Lipocalin-like domain-containing protein (Flavobacterium): minibinder mutation rounds

The target is a lipocalin-like domain-containing protein from Flavobacterium, possibly one domain of the full protein.

Target sequence: MKYIYSLIIISLLSSCFKTGNNQTSKVEKENLNDIKSENIIGSWNFIETRDINGKKLDNYEGSFGTVQATGPKLIYKANFTYEKIFTPKNTDIGNWKFNSKTNTIEQDLYIDSTDFVGKDLIRQKLAIKSVDGKYYERIEDRIIKMEKDEMLIDNRGLVDVYKKEKK

Starting binder, 65 residues: MDEELRKLIRIFKREVGKAEAAGVDPLDTDLWDKARELAKSFDPEVAEEFLSYIERLKERSRRRR

Backbone model:
Amino acid sequence: MKYIYSLIIISLLSSCFKTGNNQTSKVEKENLNDIKSENIIGSWNFIETRDINGKKLDNYEGSFGTVQATGPKLIYKANFTYEKIFTPKNTDIGNWKFNSKTNTIEQDLYIDSTDFVGKDLIRQKLAIKSVDGKYYERIEDRIIKMEKDEMLIDNRGLVDVYKKEKK
Amino acid sequence: MDEELRKLIRIFKREVGKAEAAGVDPLDTDLWDKARELAKSFDPEVAEEFLSYIERLKERSRRRR
């Protein structure tokens, strides 16, 4: 039985889905429709992962067992390049743009075609050749909520919290 | 089928990266055994491709130590 999708779908659907009684006093925080690319530009430090009740997690059960509740440093540059730094030896680089219709950061992760892992992604058509002749993997991160120095990213029903670095 | 394989590989890569960001050696996690166990539920063709890829990721993790 191939049910990996059903587990992912169920966790997503268990979140708040109806908005029938959202008429209450509007909090000072505004809606997601105000998010612009200029709000995303900057360096973001990972703070914590929260469960659906807002509780901080040290770890959680993912698709392949226990997952550490950590995240990379995120750098979104004004020239629409980005870095995700998990460690100095594991840094993702590529191009980004913001889709305001879906509040999604769309990232084209550069895939090194000389690397053994990269060659397999290309062979299996999991990395797509761009007009610049390089290969990329599309990765999308949906912003649940944005404030001037805080960004909440959807993590398959959990929430990853980032804080913008001041410069 | 290709889309499902792509999702699983991307998820696995991210979980490895999260272990690294936590200062945990990915080779000391149960991620690899769990991936092999999950693959037993796949069609044999998909399982073979996935497991081959997992072994390559494990090799890359050794290089990153």
């Amino acid at each position: 039985m191939k049910y990996i999708y059903s587990l992912i779908i169920i966790s997503l659907l268990s979140s708040c889905f109806k908005t029938g009684n959202n008429q209450t006093s509007k909090v000072e925080k505004e809606n997601l429709n105000d998010i612009k690319s200029e709000n995303i530009i900057g360096s973001w430090n990972f703070i914590e992962t929260r469960d659906i009740n807002g509780k901080k997690l040290d770890n959680y059960e993912g698709s392949f067992g226990t997952v550490q509740a950590t995240g990379p440093k995120l750098i979104y540059k004004a020239n629409f390049t980005y870095e995700k730094i998990f460690t100095p030896k594991n840094t993702d680089i590529g191009n980004w743009k913001f889709n305001s219709k879906t509040n999604t950061i769309e990232q084209d992760l550069y895939i090194d075609s000389t690397d053994f892992v990269g060659k397999d992604l290309i062979r299996q058509k999991l990395a797509i050749k761009s007009v610049d002749g390089k290969y990329y993997e599309r990765i999308e991160d949906r912003i649940i909520k944005m404030e001037k120095d805080e960004m909440l990213i959807d993590n398959r029903g959990l929430v990853d919290v980032y804080k913008k670095e001041k410069k | 089928m290709d889309e499902e394989l792509r999702k699983l590989i991307r998820i696995f890569k991210r979980e490895v990266g999260k272990a690294e960001a936590a200062g945990v050696d990915p080779l000391d996690t149960d991620l690899w055994d769990k991936a092999r166990e999950l693959a037993k539920s796949f069609d044999p063709e998909v399982a073979e491709e996935f497991l081959s890829y997992i072994e390559r990721l494990k090799e890359r993790s050794r290089r990153r130590r």

The structures and the effects described here are all computed by a structure prediction model, and none has been confirmed by experiment.

The first round makes one mutation, L57Y, in the starting binder, which serves as the reference until something better replaces it. Here's what L57Y does to this binder: it is predicted to lower affinity by a large margin. Leu57 sits in helix 3, where it makes only slight contact with the target's Val117. With Tyr57 the model no longer settles on a confident placement, so there are no new contacts to read. A likely reason is that tyrosine is bulkier and more polar than leucine beside a small, nonpolar valine. The reference is unchanged.

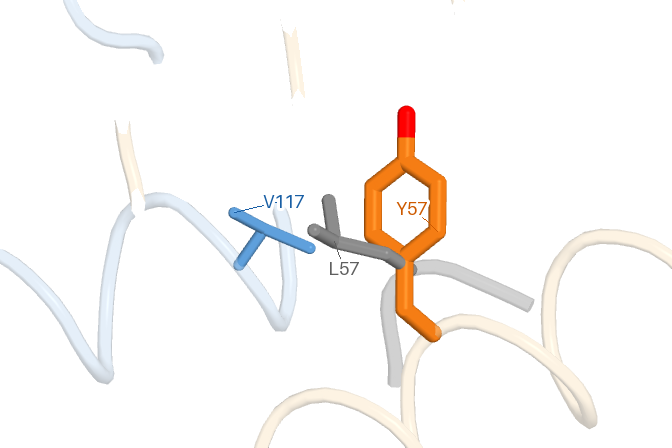
L57Y in close-up, with the old side chain in gray, the new one in orange and the target's Val117 in blue. In every panel, a dashed line is a polar contact in that particular model; the text goes by what most predictions agree on, which may be fewer bonds.

The next round tries F12Y + A35I + E49K. From what the model says, F12Y + A35I + E49K likely diminishes binding, and severely. In the reference, Phe12 (helix 1) and Ala35 (helix 2) both rest against the target's Phe64, while Glu49 (helix 3) lies at the edge of the target's Gln124. The changes add a hydroxyl at 12, bulk at 35 and a reversed charge at 49. The variant has no reliable placement, so its contacts can't show which change does the harm. The starting binder remains the reference.

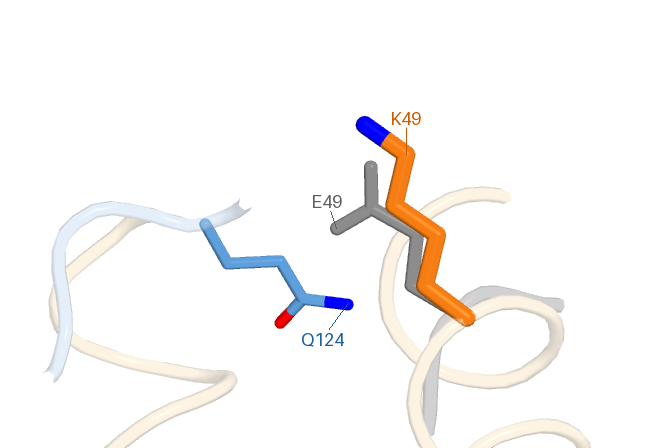
E49K in close-up near the target's Gln124, with the variant laid onto the earlier design's pose.

F12E + R64M follows. The outcome of F12E + R64M is a large predicted loss of binding to the target. Phe12 again starts out against the target's Phe64. Arg64, near the end of helix 3, packs against the target's Asn90 and its side chain hydrogen-bonds to the backbone of the target's Lys89. Glutamate puts a charge where an aromatic ring met another, and methionine can't replace arginine's hydrogen bond, so either change could plausibly hurt. The model gives no trustworthy interface for the pair, and the reference stays put.

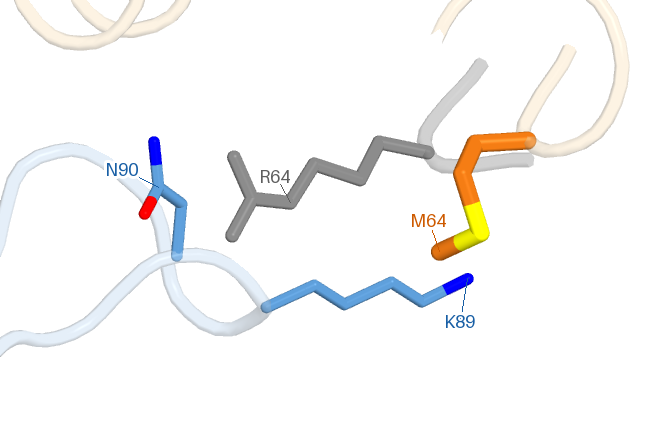
R64M in close-up, with the target's Lys89 and Asn90.

The next round pairs two helix 1 mutations, R6K + A19N. Applied to this binder, R6K + A19N is predicted to be beneficial for binding the target. Lys6 keeps the contact Arg6 had with the target's Leu126, and the positive charge with it. Ala19 only grazes the target's Gln68, whereas the side chain of Asn19 hydrogen-bonds to the backbone of the target's Thr66 and Gln68. Those new bonds may account for the gain, though the two mutations aren't tested apart. Both carry forward into the new reference.

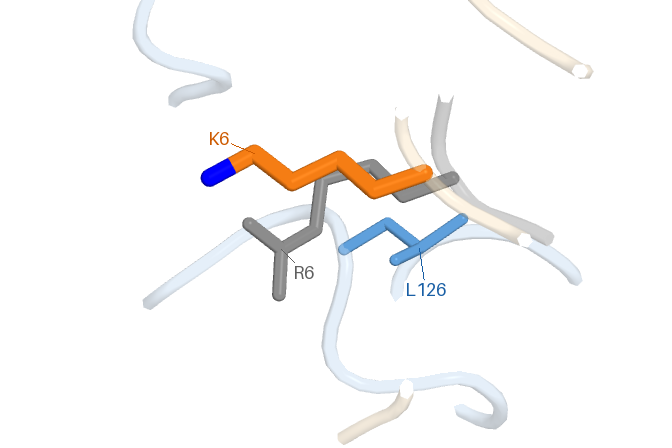
R6K in close-up, with the target's Leu126.

On that background comes A22V + L38Y + F50Y. Here's what A22V + L38Y + F50Y does to this binder: it is predicted to lower affinity by a large margin. Val22 (helix 1) still touches the target's Gln68 and Thr70, and Tyr50 (helix 3) still meets the target's Phe64, as the original residues did. Tyr38 (helix 2) keeps Phe64 and adds the target's Leu13. But the whole binder shifts, and Asn19 loses its bond to the Gln68 backbone. Added bulk and two new hydroxyls in a mostly nonpolar area may be what unsettles it. None of the three is kept.

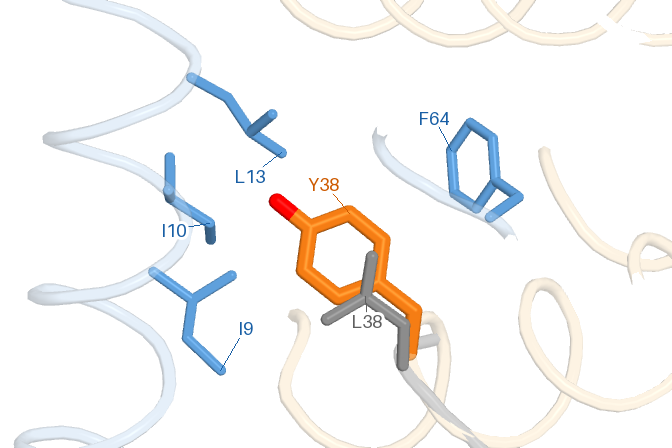
L38Y in close-up, with the target's Ile9, Ile10, Leu13 and Phe64 and the old binder laid onto the new pose.

E49R is tried alone. From what the model says, E49R likely enhances binding. Glu49 in helix 3 has a salt bridge with the target's Arg123 and hydrogen bonds to the target's Gln124. Arg49 gives up the salt bridge, but it packs against Gln124 and its side chain also hydrogen-bonds to the Gln124 backbone. The longer arginine probably makes better use of Gln124 than glutamate does, enough to outweigh the lost charge pair. E49R joins the reference.

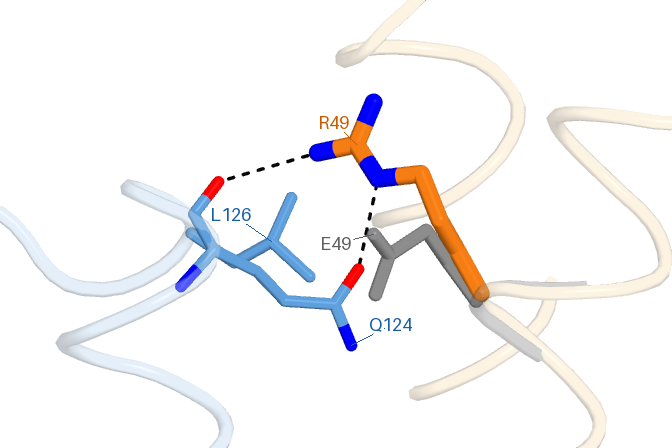
E49R in close-up, with the target's Gln124 and Leu126 and the old binder laid onto the new pose.

F12L + Y53I + R56A comes next. The outcome of F12L + Y53I + R56A is a predicted gain in binding to the target. Leu12 holds the contact with the target's Phe64 that Phe12 had. In helix 3, Tyr53 touches the target's Val117 and Leu121, while Ile53 touches Asp120 and Leu121. Arg56 has a salt bridge with the target's Asp120 but also sits near the like-charged Arg123; Ala56 drops both and rests on the target's Phe116 and Val117. Relief from that repulsion may contribute, but the mutations aren't separated. All three enter the reference.

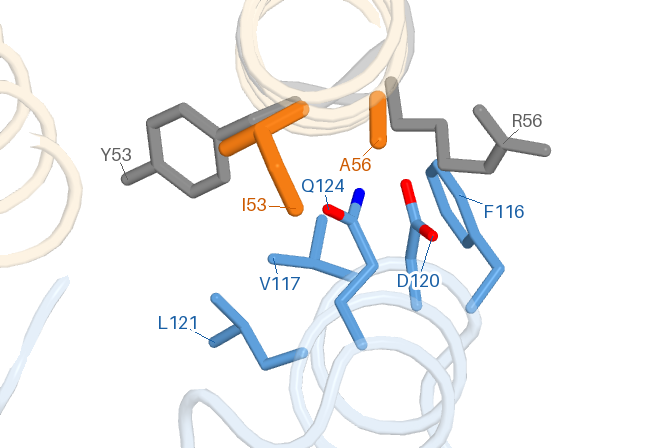
Y53I and R56A in close-up, with the target's Phe116, Val117, Asp120, Leu121 and Gln124.

R60Q changes a residue further along helix 3. Applied to this binder, R60Q is predicted to be neutral for binding the target. Arg60 forms a salt bridge with the target's Asp115 and packs on Val117. Gln60 keeps the Val117 contact and replaces the salt bridge with a hydrogen bond to Asp115, which likely explains why so little changes, even though Arg64 nearby loses its hydrogen bonds to the target's Lys89 and Asn90. Arg60 stays in the reference.

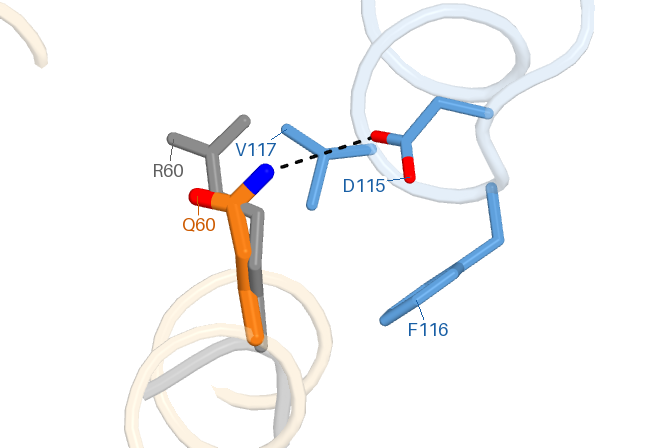
R60Q in close-up, with the target's Asp115, Phe116 and Val117.

K18H goes into the middle of helix 1. Here's what K18H does to this binder: it is predicted to keep affinity about the same. Lys18 has a salt bridge with the target's Asp160, packs on Val67 and hydrogen-bonds with Thr70. His18 loses the salt bridge, keeps Val67 and a side-chain hydrogen bond to the Thr70 backbone, and adds contact with the target's Gly71 and Phe86. The aromatic ring's extra packing probably offsets the lost charge pair. Lys18 is retained.

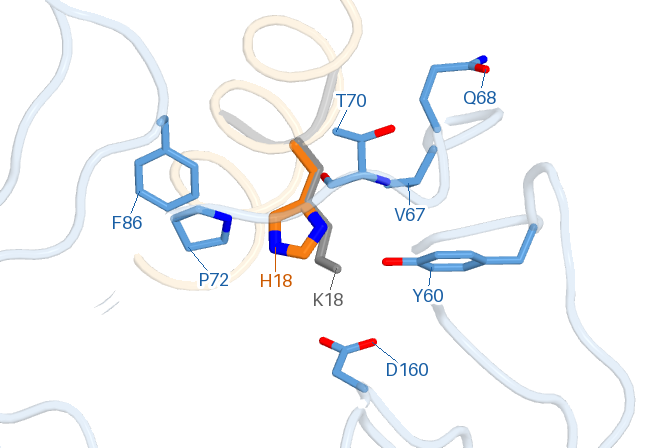
K18H in close-up, with the target's Tyr60, Val67, Gln68, Thr70, Pro72, Phe86 and Asp160.

A56W puts the largest side chain where the reference now has a small one. From what the model says, A56W likely diminishes binding. Trp56 still touches the target's Phe116 and Val117 and reaches Asp115 as well. Elsewhere, though, the binder's Leu5 loses the target's Leu126, Ile9 loses Leu121, and Lys13 loses its salt bridge with Glu137. The bulky ring probably disturbs how helix 1 sits, costing more than it adds locally. Ala56 stays.

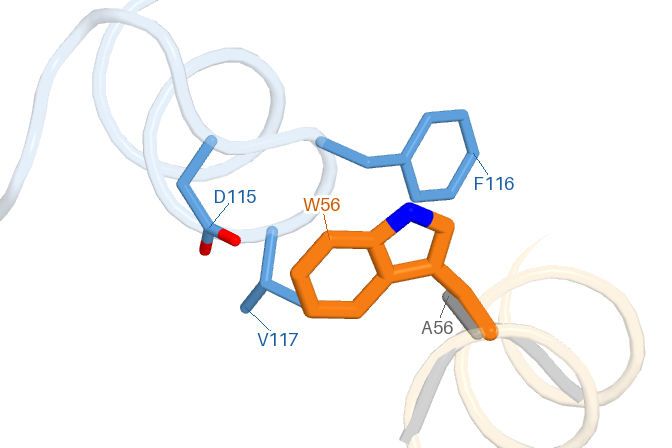
A56W in close-up, with the target's Asp115, Phe116 and Val117 and the old binder laid onto the new pose.

Another round combines G17M + V24N + L38I. The outcome of G17M + V24N + L38I is a predicted loss of binding to the target. Met17 in helix 1 gains real contact with the target's Phe86 and Asn90, which Gly17 only skims. Asn24, in the loop after helix 1, mostly loses the target's Gln68, which Val24 packs against. Ile38 in helix 2 keeps the target's Phe64. The polar swap at 24 may weaken that edge, but the contacts don't settle which mutation matters most. The reference is unchanged.

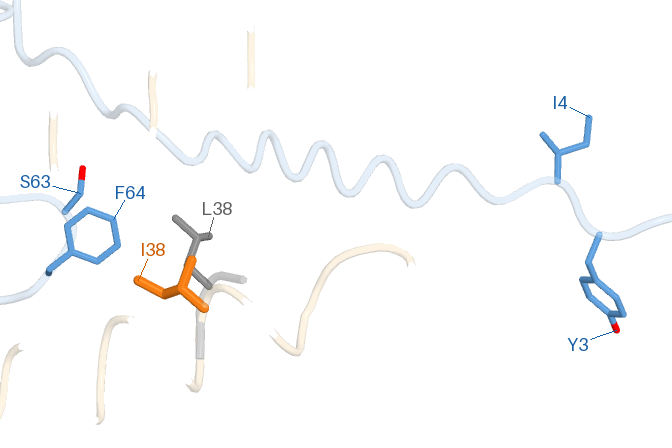
L38I in close-up, with the target's Tyr3, Ile4, Ser63 and Phe64.

I11D + G17W + A22L all fall in helix 1. Applied to this binder, I11D + G17W + A22L is predicted to be detrimental to binding the target. Ile11 packs on the target's Phe64 and Arg156; Asp11 keeps Phe64 and adds a salt bridge with Arg156 and a hydrogen bond to Ser63. Trp17 packs on the target's Gly71 and Phe86. Leu22, however, loses the contacts Ala22 makes with Gln68 and Thr70, and the binder's Glu15 gives up its contacts with Gly62 and Ser63. The added bulk at 17 and 22 may be forcing the helix out of place. None is carried forward.

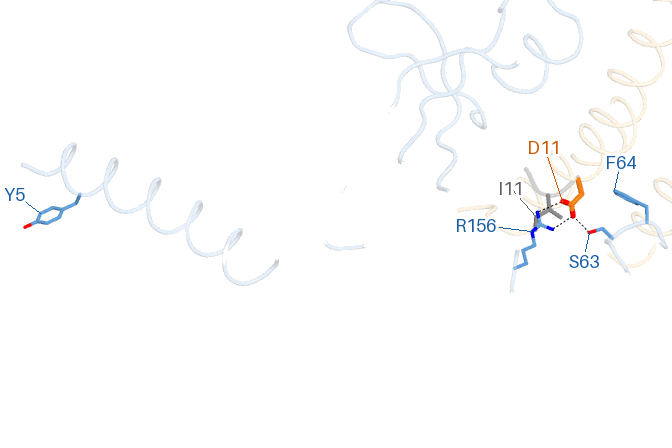
I11D in close-up, with the target's Tyr5, Ser63, Phe64 and Arg156.

R14S + E15P + E59R is next. Here's what R14S + E15P + E59R does to this binder: it is predicted to lower affinity by a large margin. Arg14 lies close to the like-charged Arg156 of the target. Glu15 has a salt bridge with that same Arg156, hydrogen bonds to the backbone of Ser63 and Phe64, and packing around them. Glu59 in helix 3 rests on the target's Phe116. The variant gets no dependable placement. Proline tends to break helices and can't replace glutamate's charge, so E15P is a likely culprit, though not an isolated one. The reference holds.

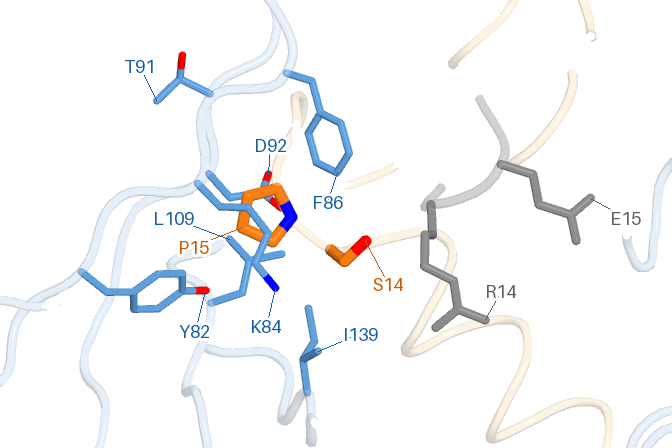
R14S and E15P in close-up, with the target's Tyr82, Lys84, Phe86, Thr91, Asp92, Leu109 and Ile139 and the variant laid onto the earlier design's pose.

D2A tests the start of helix 1. From what the model says, D2A likely has no effect on binding. Asp2 packs on the target's Leu126, and the shorter Ala2 only just reaches it. This contact at the binder's end seems to contribute little. Asp2 stays.

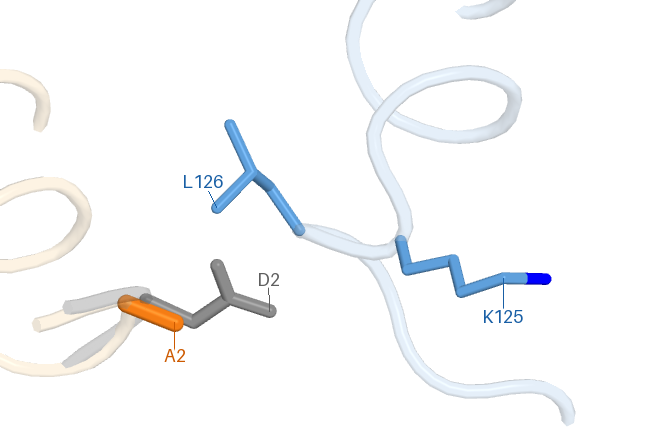
D2A in close-up, with the target's Lys125 and Leu126.

L27D changes a loop residue between helices 1 and 2. The outcome of L27D is no real predicted change in binding to the target. Neither Leu27 nor Asp27 has a lasting contact with the target, which fits the flat result. Small contacts elsewhere, from the binder's Ala22 to Thr70 and Lys34 to Gly65, disappear without visible cost. Leu27 is kept.

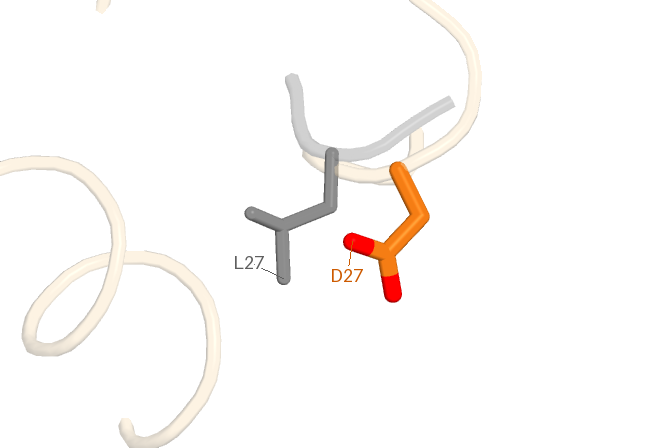
L27D in close-up, with no target residue close enough to be drawn.

R49H + E59S returns to helix 3. Applied to this binder, R49H + E59S is predicted to be detrimental to binding the target. His49 still packs on the target's Gln124 but loses every hydrogen bond Arg49 makes there. Ser59 is too short to keep Glu59's contact with the target's Phe116. Both losses may count, and this round can't divide them. The reference keeps Arg49 and Glu59.

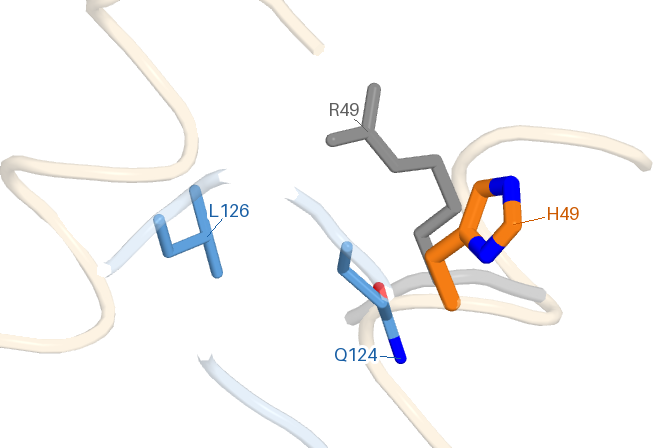
R49H in close-up, with the target's Gln124 and Leu126.

E4R + L38M + R60K spreads across all three helices. Here's what E4R + L38M + R60K does to this binder: it is predicted to leave affinity about the same. Residue 4 has no steady contact with the target before or after. Met38 keeps the target's Phe64, and Lys60 keeps both the salt bridge with Asp115 and the contact with Val117. Similar size and charge at 38 and 60 probably explain the small effect, even though Arg64 loses hydrogen bonds to the target. The mutations are not adopted.

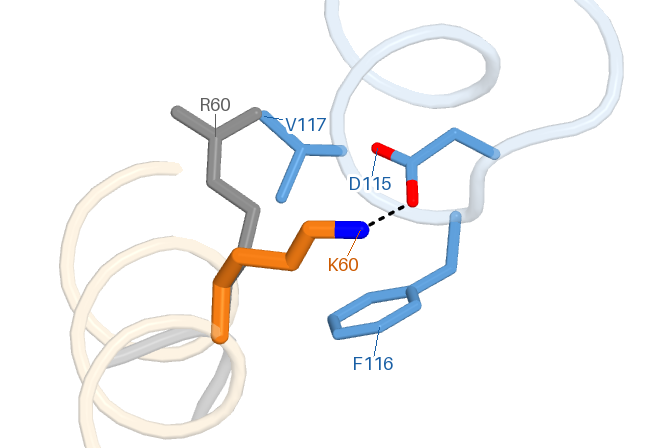
R60K in close-up, with the target's Asp115, Phe116 and Val117.

The best design overall is therefore the reference set by F12L + Y53I + R56A, which also carries R6K + A19N and E49R. It is predicted to bind far better than the starting binder.

Best binder sequence: MDEELKKLIRILKREVGKNEAAGVDPLDTDLWDKARELAKSFDPEVAERFLSIIEALKERSRRRR

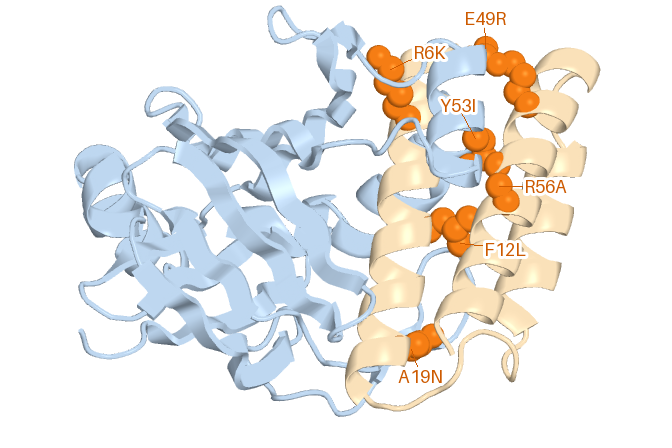
The whole final complex, with the target in pale blue, the binder in pale orange and the side chains that differ from the start as orange spheres.

The predictions favor a binder that surrounds the target's Phe64 with nonpolar side chains: Ile11 and Leu12 from helix 1, Ala35 and Leu38 from helix 2, and Phe50 from helix 3. Leucine at 12 is in the best design, while tyrosine and glutamate there appear only in failing combinations. Methionine at 38 seems tolerated. Beside this patch, Glu15 suits Arg156 and the nearby backbone, and proline there is best avoided.

In helix 3, position 49 favors arginine, which can both pack on and hydrogen-bond to Gln124. Position 56 wants something small, since tryptophan alone is predicted to hurt, and position 57 wants leucine rather than tyrosine. Position 60 needs only a polar side chain able to reach Asp115: arginine, lysine and glutamine all look workable.

Along helix 1, Asn19 may help through the target's backbone, and position 18 accepts lysine or histidine. Larger residues at 17 and 22 occur only in weakened combinations, so keeping glycine and alanine is the cautious choice. Positions 2 and 27 offer little to gain. The broader caution is that an added local contact doesn't guarantee a better predicted binder if it disturbs the rest of the interface.